Substitutions in a minibinder directed at a 14-3-3 domain-containing protein

The binder covered a largely helical surface of its target, a 14-3-3 domain-containing protein, where a strip of leucines and valines ran between charged and polar side chains. All structures and binding effects described here came from computational prediction, not laboratory measurement.

Target sequence: MSVDKEELVQRAKLAEQAERYDDMAAAMKSVTETGVELSNEERNLLSVAYKNVVGARRSSWRVISSIEQKTEGSERKQQMAKEYREKVEKELREICYDVLGLLDKFLIPKASNAESKVFYLKMKGDYYRYLAEVATGDNRNSKFPNIKLSCHLALAVVRLVVVMNNTPAHEPSCCGRTLAL

Starting binder sequence: MLSPSEERERRLERIAIVIEAAFRIFRELEARGELTEEGFRERLAEVLEEYKGEDPELYEIFKRLFEEFLRQ

Predicted starting complex, target first:
């Protein structure tokens, strides 16, 4: 027995107005998990919510990383900063995997039109990029050995979407004579 | 022929096809334990050549994805 979808969407809107983005994301995650394709408004609410939620951790990570560098002369203080940075990194990765899971399980498969599908594919690229920002430069990380390569693909996807959105679409299409795909 | 909105939708459909193909190639190589940067690049190049003979619009979009990937 779940809360009504309309109620969850209203809760997300209230949470946005109150700048309570964790509540906003939780509500929109629940809407997404119903398995019903999101409207454009609901898609935007989900995107804004998680952008803010992950953005807070990205910002915290940068602050703690700076402090860690500045305490190089104090082993104890530097170790404490390192441990706190690792805590924030764990939270950030959990948020990213949460979003990537929603994208792969619900959002991309249920997208009924090309605009929605490209939106979600670009979003997938963005969250892989956030994972890469906190990954070590060492590809020997056994938990995610391919994270660097997946980030390269994700960045290419994001750049493609940006570049192609600037391309005029008024040329007569060969697909008017030959079906694409 | 196509309205501006119909042309935009068709372009987005082709973009989605290309992106999904690239992620599919990535997952296939990963599942086989054959995922390396060089191997992935080579597989993308092979698929690009396949599109060249089949669909010029898909070819151009895939070529652009491939170029963006190589800039890394």
């Amino acid at each position: 027995m779940s809360v009504d979808k309309e109620e969850l969407v209203q809760r997300a809107k209230l949470a946005e107005q109150a700048e309570r983005y964790d509540d906003m994301a939780a509500a929109m995650k629940s809407v997404t998990e119903t398995g019903v394709e999101l409207s454009n408004e609901e898609r935007n609410l989900l995107s804004v919510a998680y952008k803010n939620v992950v953005g807070a951790r990205r910002s915290s990570w940068r602050v703690i990383s700076s402090i860690e560098q500045k305490t190089e002369g104090s082993e104890r203080k530097q170790q404490m900063a390192k441990e706190y940075r690792e805590k924030v990194e764990k939270e950030l990765r959990e948020i990213c995997y949460d979003v990537l899971g929603l994208l792969d399980k619900f959002l991309i498969p249920k997208a009924s039109n090309a605009e929605s599908k490209v939106f979600y594919l670009k979003m997938k690229g963005d969250y892989y990029r956030y994972l890469a920002e906190v990954a070590t430069g060492d590809n020997r990380n056994s938990k995610f050995p391919n994270i660097k390569l997946s980030c390269h693909l994700a960045l290419a996807v994001v750049r493609l979407v940006v570049v192609m959105n600037n391309t005029p679409a008024h040329e007569p299409s060969c697909c008017g004579r030959t079906l694409a795909l | 022929m196509l309205s501006p909105s119909e042309e935009r939708e068709r372009r987005l459909e082709r973009i989605a096809i290309v992106i999904e193909a690239a992620f599919r190639i990535f997952r296939e190589l990963e599942a086989r334990g054959e995922l390396t940067e060089e191997g992935f690049r080579e597989r993308l190049a092979e698929v690009l050549e396949e599109y060249k003979g089949e669909d010029p619009e898909l070819y151009e979009i895939f070529k652009r994805l491939f170029e963006e990937f190589l800039r890394q």

The binder comprised 72 residues, so residues numbered above 100 belong to the target. Its first helix laid Leu12, Ile15, Ile19, Phe23 and Phe26 along the strip, while its second and third helices added contacts between Leu149 and Met164. Each variant was made from, and compared with, the best design so far, termed the baseline.

(1) The p.Arg8Trp/p.Ile19Lys variant was predicted to leave the binder less able to bind the target. Position 8 traded its salt bridge with Glu115 for contact with Pro172. Lys19 hydrogen-bonded to Asn165 but lost isoleucine's contacts with Val157 and Leu160, and the binder shifted. A charge probably suited this nonpolar patch poorly.

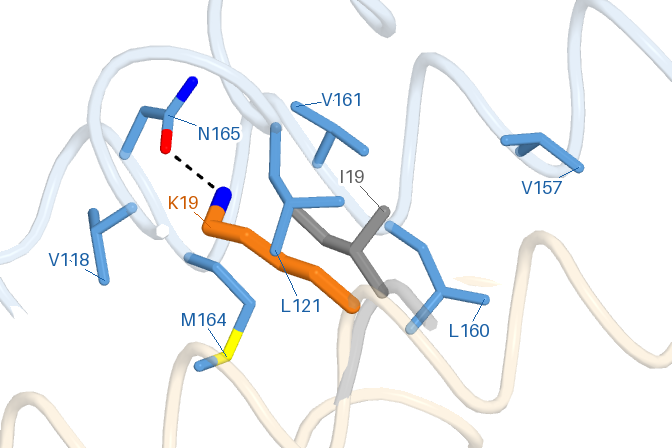
Binder p.Ile19Lys near Leu121, Val157 and Asn165, with the old side chain gray, the new one orange and target residues blue. The close-ups each come from a single predicted structure, whose polar contacts are dashed; a bond that most other predictions lack is treated as absent in the text.

(2) Introducing p.Ala16Val/p.Glu37Asn/p.Arg64Gly decreased the predicted affinity. Val16 reached Ala114 and Leu121 as well as Lys117, but Asn37 only grazed Leu149, and Gly64 gave up arginine's contacts with Leu160, Val163 and Met164. The lost packing may have outweighed any gain.

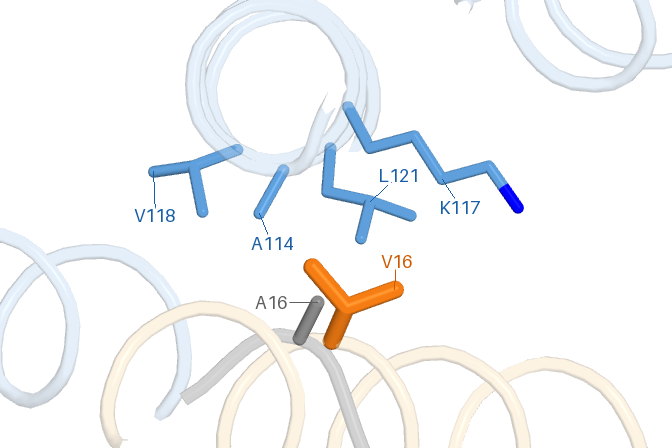
Binder p.Ala16Val beside target Ala114, Lys117 and Leu121.

(3) The p.Arg10Pro/p.Ala16Gly variant brought no clear gain or loss in modelled binding and was not retained. Position 10 made no lasting target contact in either form. Gly16 lost alanine's contact with Lys117, which therefore seemed dispensable.

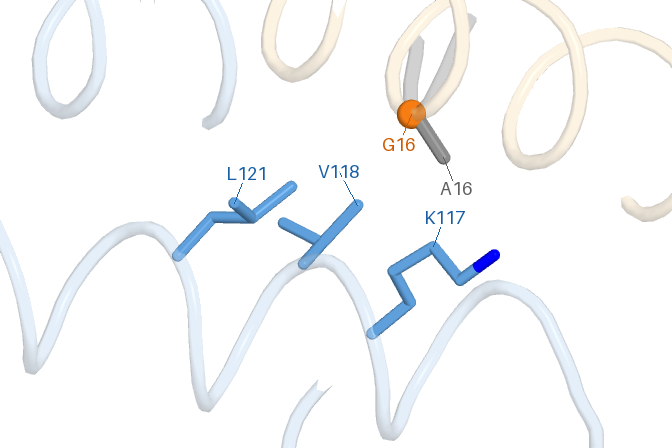
Binder p.Ala16Gly beside target Lys117, Val118 and Leu121.

(4) For p.Phe26His/p.Glu37Arg, the computed effect on binding was roughly neutral, and the baseline stood. His26 lost contact with Asn146 and Leu149 but hydrogen-bonded to Ser150, while Arg37 added a hydrogen bond to His152. Polar contacts may have offset the reduced packing.

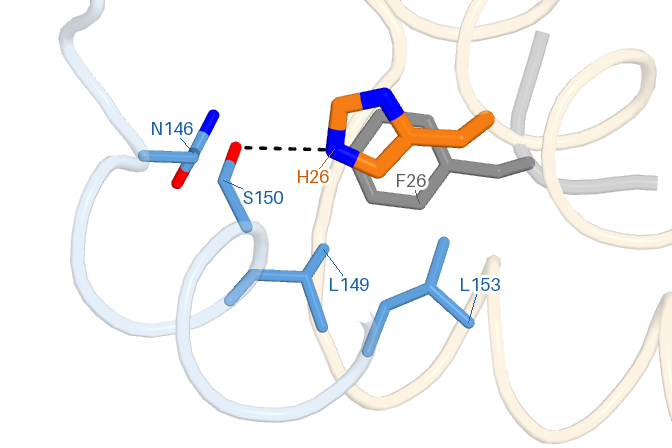
Binder p.Phe26His with target Asn146, Leu149, Ser150 and Leu153.

(5) The main finding for p.Arg8Asn/p.Ala16Ile/p.Phe23Met was that it weakened the predicted interaction. Ile16 touched more of the target, but Asn8 lost the Glu115 salt bridge. Where Phe23 had spanned Leu121, Lys124, Leu153 and Val157, methionine retained only Leu121, suggesting that a flexible chain replaced the broad ring poorly.

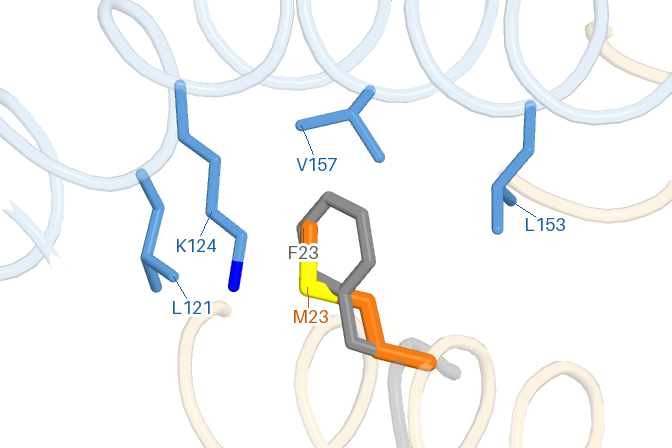
Binder p.Phe23Met with target Leu121, Lys124, Leu153 and Val157.

(6) The p.Phe23Glu/p.Leu65Val/p.Gln72Tyr variant was expected to be far less able to bind. Glu23 formed a salt bridge with Lys124 but abandoned the ring's three nonpolar partners, and Val65 no longer reached Ala156 or Val157. A new hydrogen bond from Tyr72 to Arg159 apparently could not compensate for leaving the strip less covered.

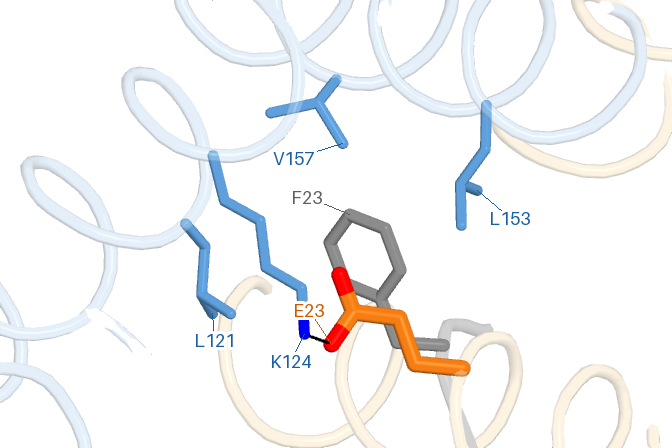
Binder p.Phe23Glu with target Leu121, Lys124, Leu153 and Val157.

(7) Introducing p.Glu7Arg/p.Phe40Met left the predicted affinity essentially unchanged, so the starting design remained the baseline. Neither residue at position 7 engaged the target steadily. Met40, in the second helix, merely brushed Leu153, implying that phenylalanine's firmer contact there mattered little.

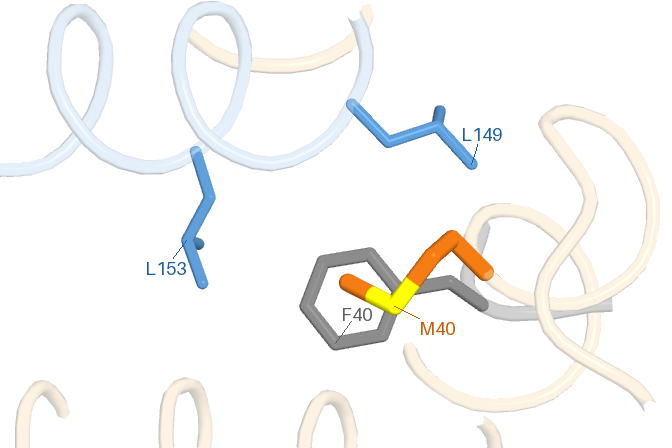
Binder p.Phe40Met near target Leu149 and Leu153.

(8) The p.Arg27Glu/p.Glu68Asp variant was predicted to bind better and became the baseline. Arg27 had placed a positive charge beside Lys124. Glutamate instead formed a salt bridge with that lysine and a hydrogen bond with Tyr128, despite lying near the acidic Asp104. Asp68 lost contact with Ala156 and Arg159, making the charge reversal the likelier cause, although it was not tested alone.

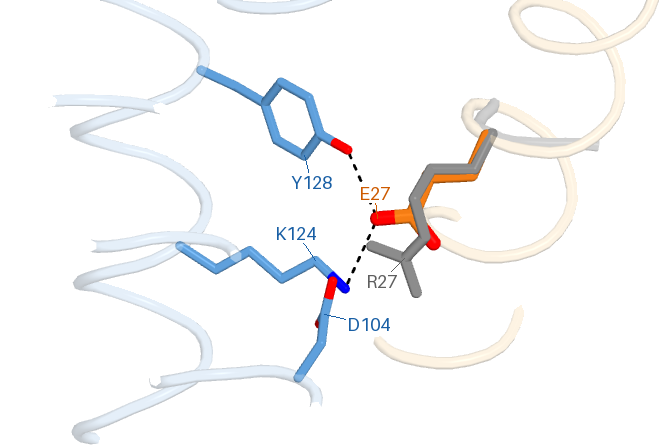
Binder p.Arg27Glu near target Asp104, Lys124 and Tyr128, with the old binder superimposed on the new pose.

(9) For p.Ile19Met/p.Ala22Phe/p.Glu27Val, the computed effect on binding was unfavorable. Met19 exchanged Leu160 for Val118, and Phe22 settled against Leu153, which alanine had scarcely reached. Val27 could bond with neither Lys124 nor Tyr128, which plausibly accounted for the decline.

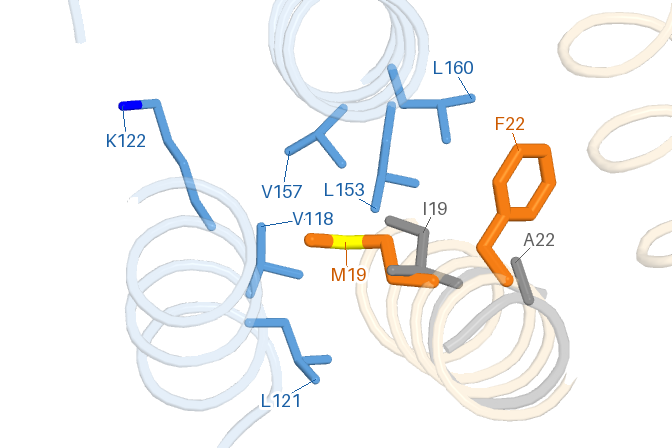
Binder p.Ile19Met/p.Ala22Phe among target Val118, Leu121, Leu153 and Leu160.

(10) The main finding for p.Ile19Leu/p.Phe40Met/p.Arg71Ala was that it strengthened the predicted interaction, and all three substitutions were carried forward. Leu19 kept Leu121 and Val157 but lost Leu160, position 40 stayed against Leu149, and position 71 remained off the interface. Elsewhere, contacts were both gained, including Ile15 with Val118 and Phe69 with Leu153, and lost. These exchanges did not clearly explain the improvement.

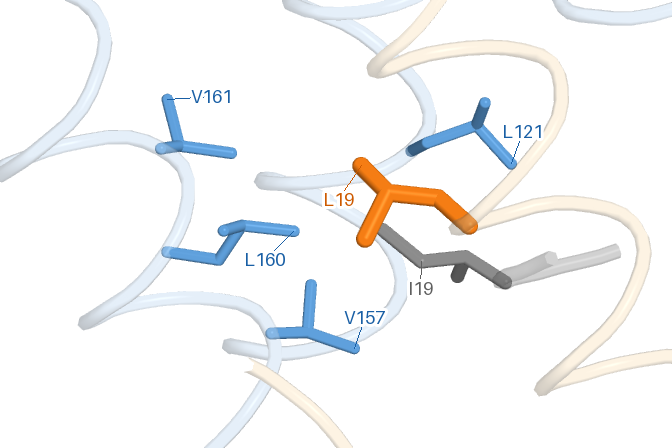
Binder p.Ile19Leu among target Leu121, Val157 and Leu160.

(11) The p.Phe26His/p.Glu37His/p.Ala45Arg variant was predicted to be less able to bind. His26 kept only Leu153, losing Leu149 and Ser150, while His37 still met Leu149 and Arg45 made no stable target contact. Met40 also lost Leu149, so thinner packing at this end may have contributed.

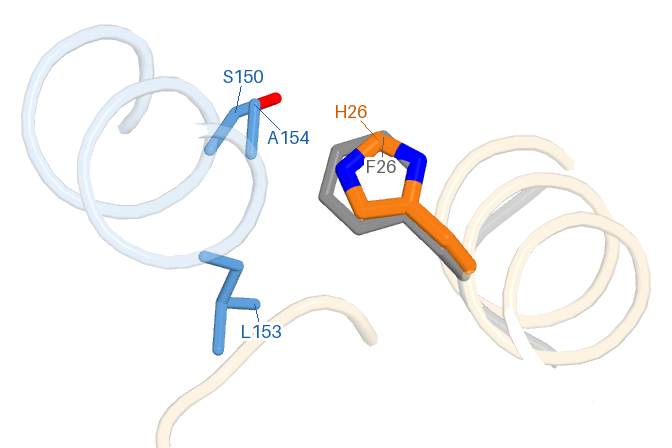
Binder p.Phe26His near target Ser150 and Leu153, with the old binder superimposed on the new pose.

(12) Introducing p.Leu12Lys/p.Asp68Leu decreased the modelled affinity. Lys12 lost leucine's contact with Val118. Asp68, which in this baseline formed a salt bridge with Arg159, gave way to a leucine that reached Leu160 but could not pair with the charge. Either loss could have been responsible.

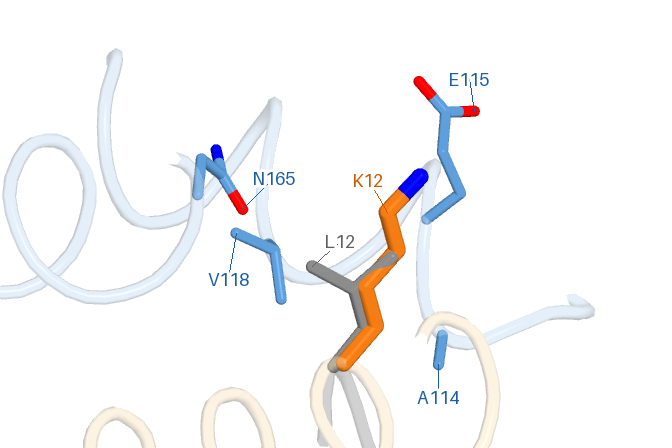
Binder p.Leu12Lys beside target Ala114, Glu115 and Val118.

(13) The p.Ile15Met/p.Ala16Glu/p.Val18Asp variant was predicted to bind far worse and was dropped. It could not be placed reliably on the target, so its contacts were unknown. Ile15 had rested on Val118 and Met164, Ala16 on Lys117, and Val18 had skimmed Leu160. Two new acidic groups may have disrupted this largely nonpolar stretch of helix.

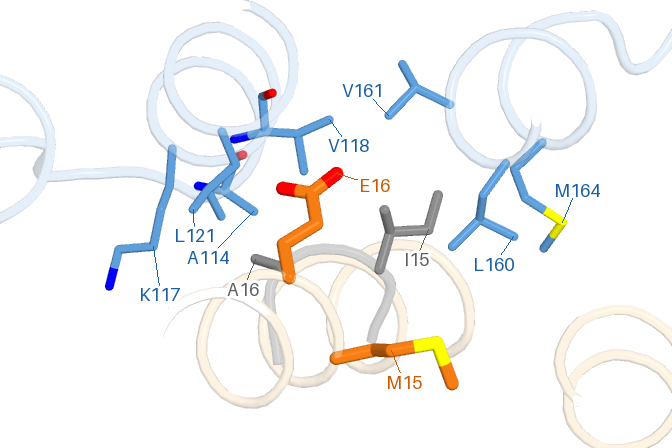
Binder p.Ile15Met/p.Ala16Glu near target Lys117, Val118 and Met164, with the variant superimposed on the earlier design's pose.

(14) For p.Ala16Gly/p.Leu35Phe/p.Phe69Tyr, the computed effect on binding was unfavorable. Gly16 again lost Lys117, while Phe35 preserved the loop's contacts with Asn146 and Leu149. Tyr69, Phe26 and Met40 all lost touch with Leu149, perhaps because the added hydroxyl or the bulkier loop residue disturbed the packing around it.

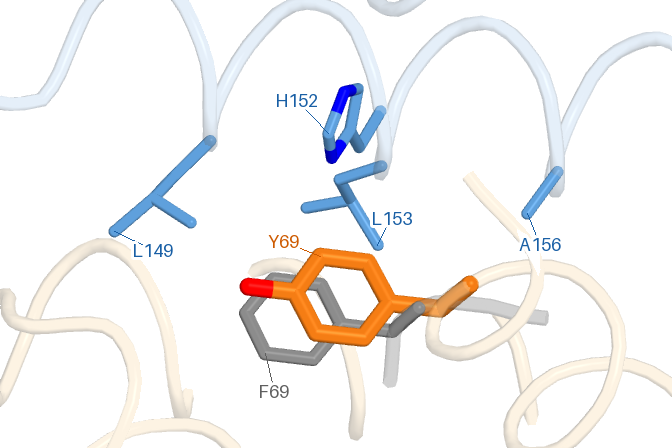
Binder p.Phe69Tyr with target Leu149, His152 and Leu153.

(15) The main finding for p.Ile15Leu/p.Leu19Ile/p.Glu27Arg was that it weakened the predicted interaction. Leu15 added Leu160 and Val161 to its contacts, and Ile19 kept leucine's partners. Arg27 replaced the Lys124 salt bridge with adjacent positive charges, a likely penalty, although the reversion at position 19 may also have counted.

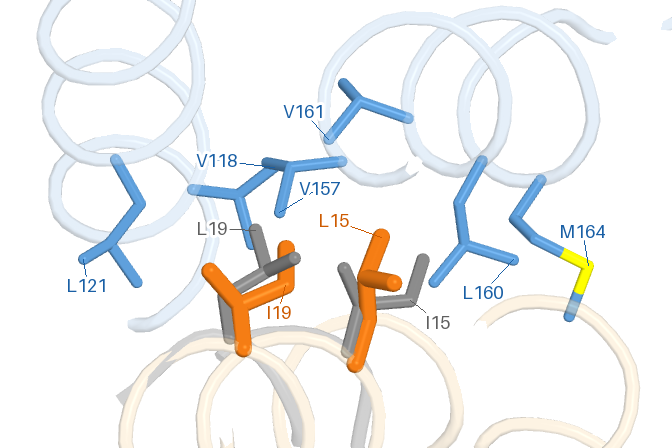
Binder p.Ile15Leu/p.Leu19Ile among target Val118, Leu121, Leu160 and Val161.

(16) The p.Leu19Tyr/p.Phe69Met variant was expected to be far less able to bind. Tyr19 left Leu121, reached Leu153 and Leu160, and hydrogen-bonded to the Ala156 backbone. Met69 gained a backbone hydrogen bond with His152 but lost Leu149. Ile61 and Asp68 also lost contacts, suggesting that the large tyrosine crowded the third helix.

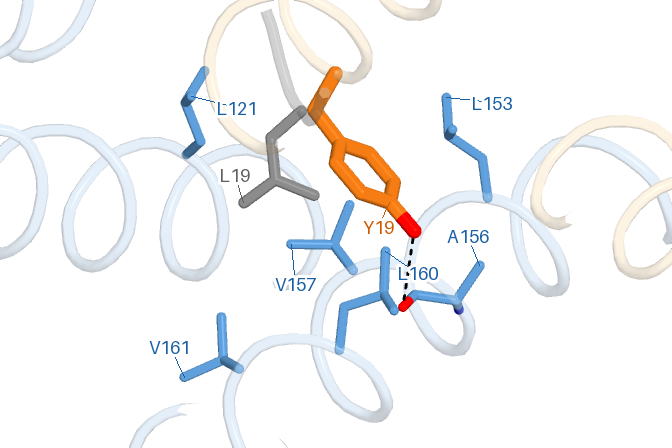
Binder p.Leu19Tyr among target Leu121, Leu153, Ala156 and Leu160.

(17) Introducing p.Ile15Leu/p.Phe26His left the predicted affinity about the same, and the baseline stood. Leu15 again added Leu160 and Val161, while His26 traded Leu149 for a hydrogen bond to Ser150, as in variant 4. Glu27 lost its hydrogen bond to Tyr128, which thus appeared inessential.

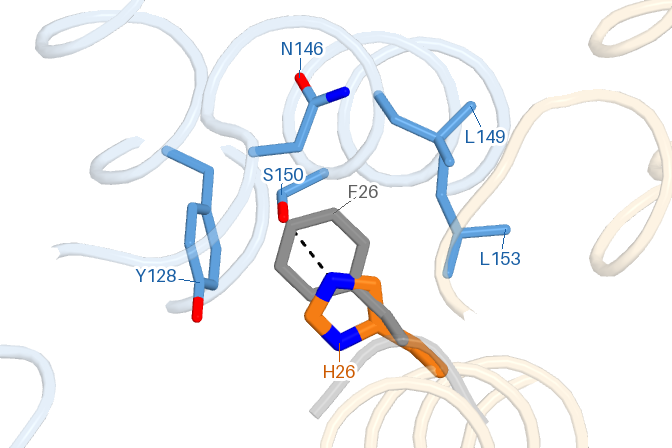
Binder p.Phe26His with target Tyr128, Leu149, Ser150 and Leu153.

The best design overall was variant 10, which carried p.Ile19Leu/p.Arg27Glu/p.Phe40Met/p.Glu68Asp/p.Arg71Ala and was predicted to bind far better than the starting design, with a confidently modelled interface.

Final binder sequence: MLSPSEERERRLERIAIVLEAAFRIFEELEARGELTEEGMRERLAEVLEEYKGEDPELYEIFKRLFEDFLAQ

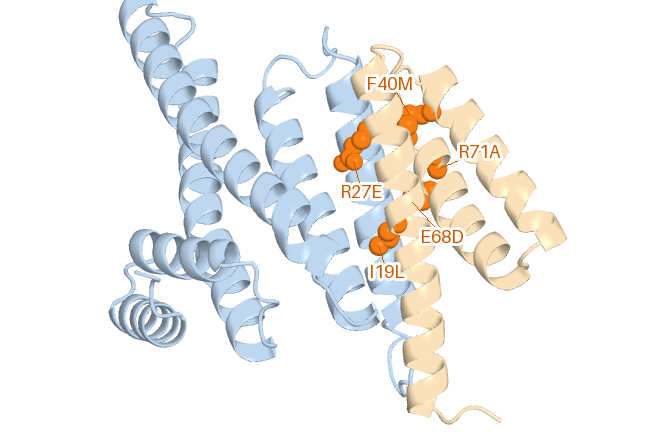
The final complex, with the target pale blue, the binder pale orange and side chains differing from the start as orange spheres.

Overall, the predictions favored a nonpolar first-helix face covering the target strip: leucine at 12, isoleucine or leucine at 15, a small residue at 16, leucine at 19 and phenylalanine at 23. Position 26 accepted phenylalanine, or histidine when it bonded to Ser150, while Ile61, Arg64, Leu65 and Phe69 extended the packing from the third helix. At the edges, the preferred design had acidic residues at 27 and 68, facing target Lys124 and Arg159. The predictions disfavored variants with charges at 12, 16, 18, 19 or 23, tyrosine at 19, or arginine facing Lys124. Because substitutions were always made together, these preferences for individual positions remained inferences.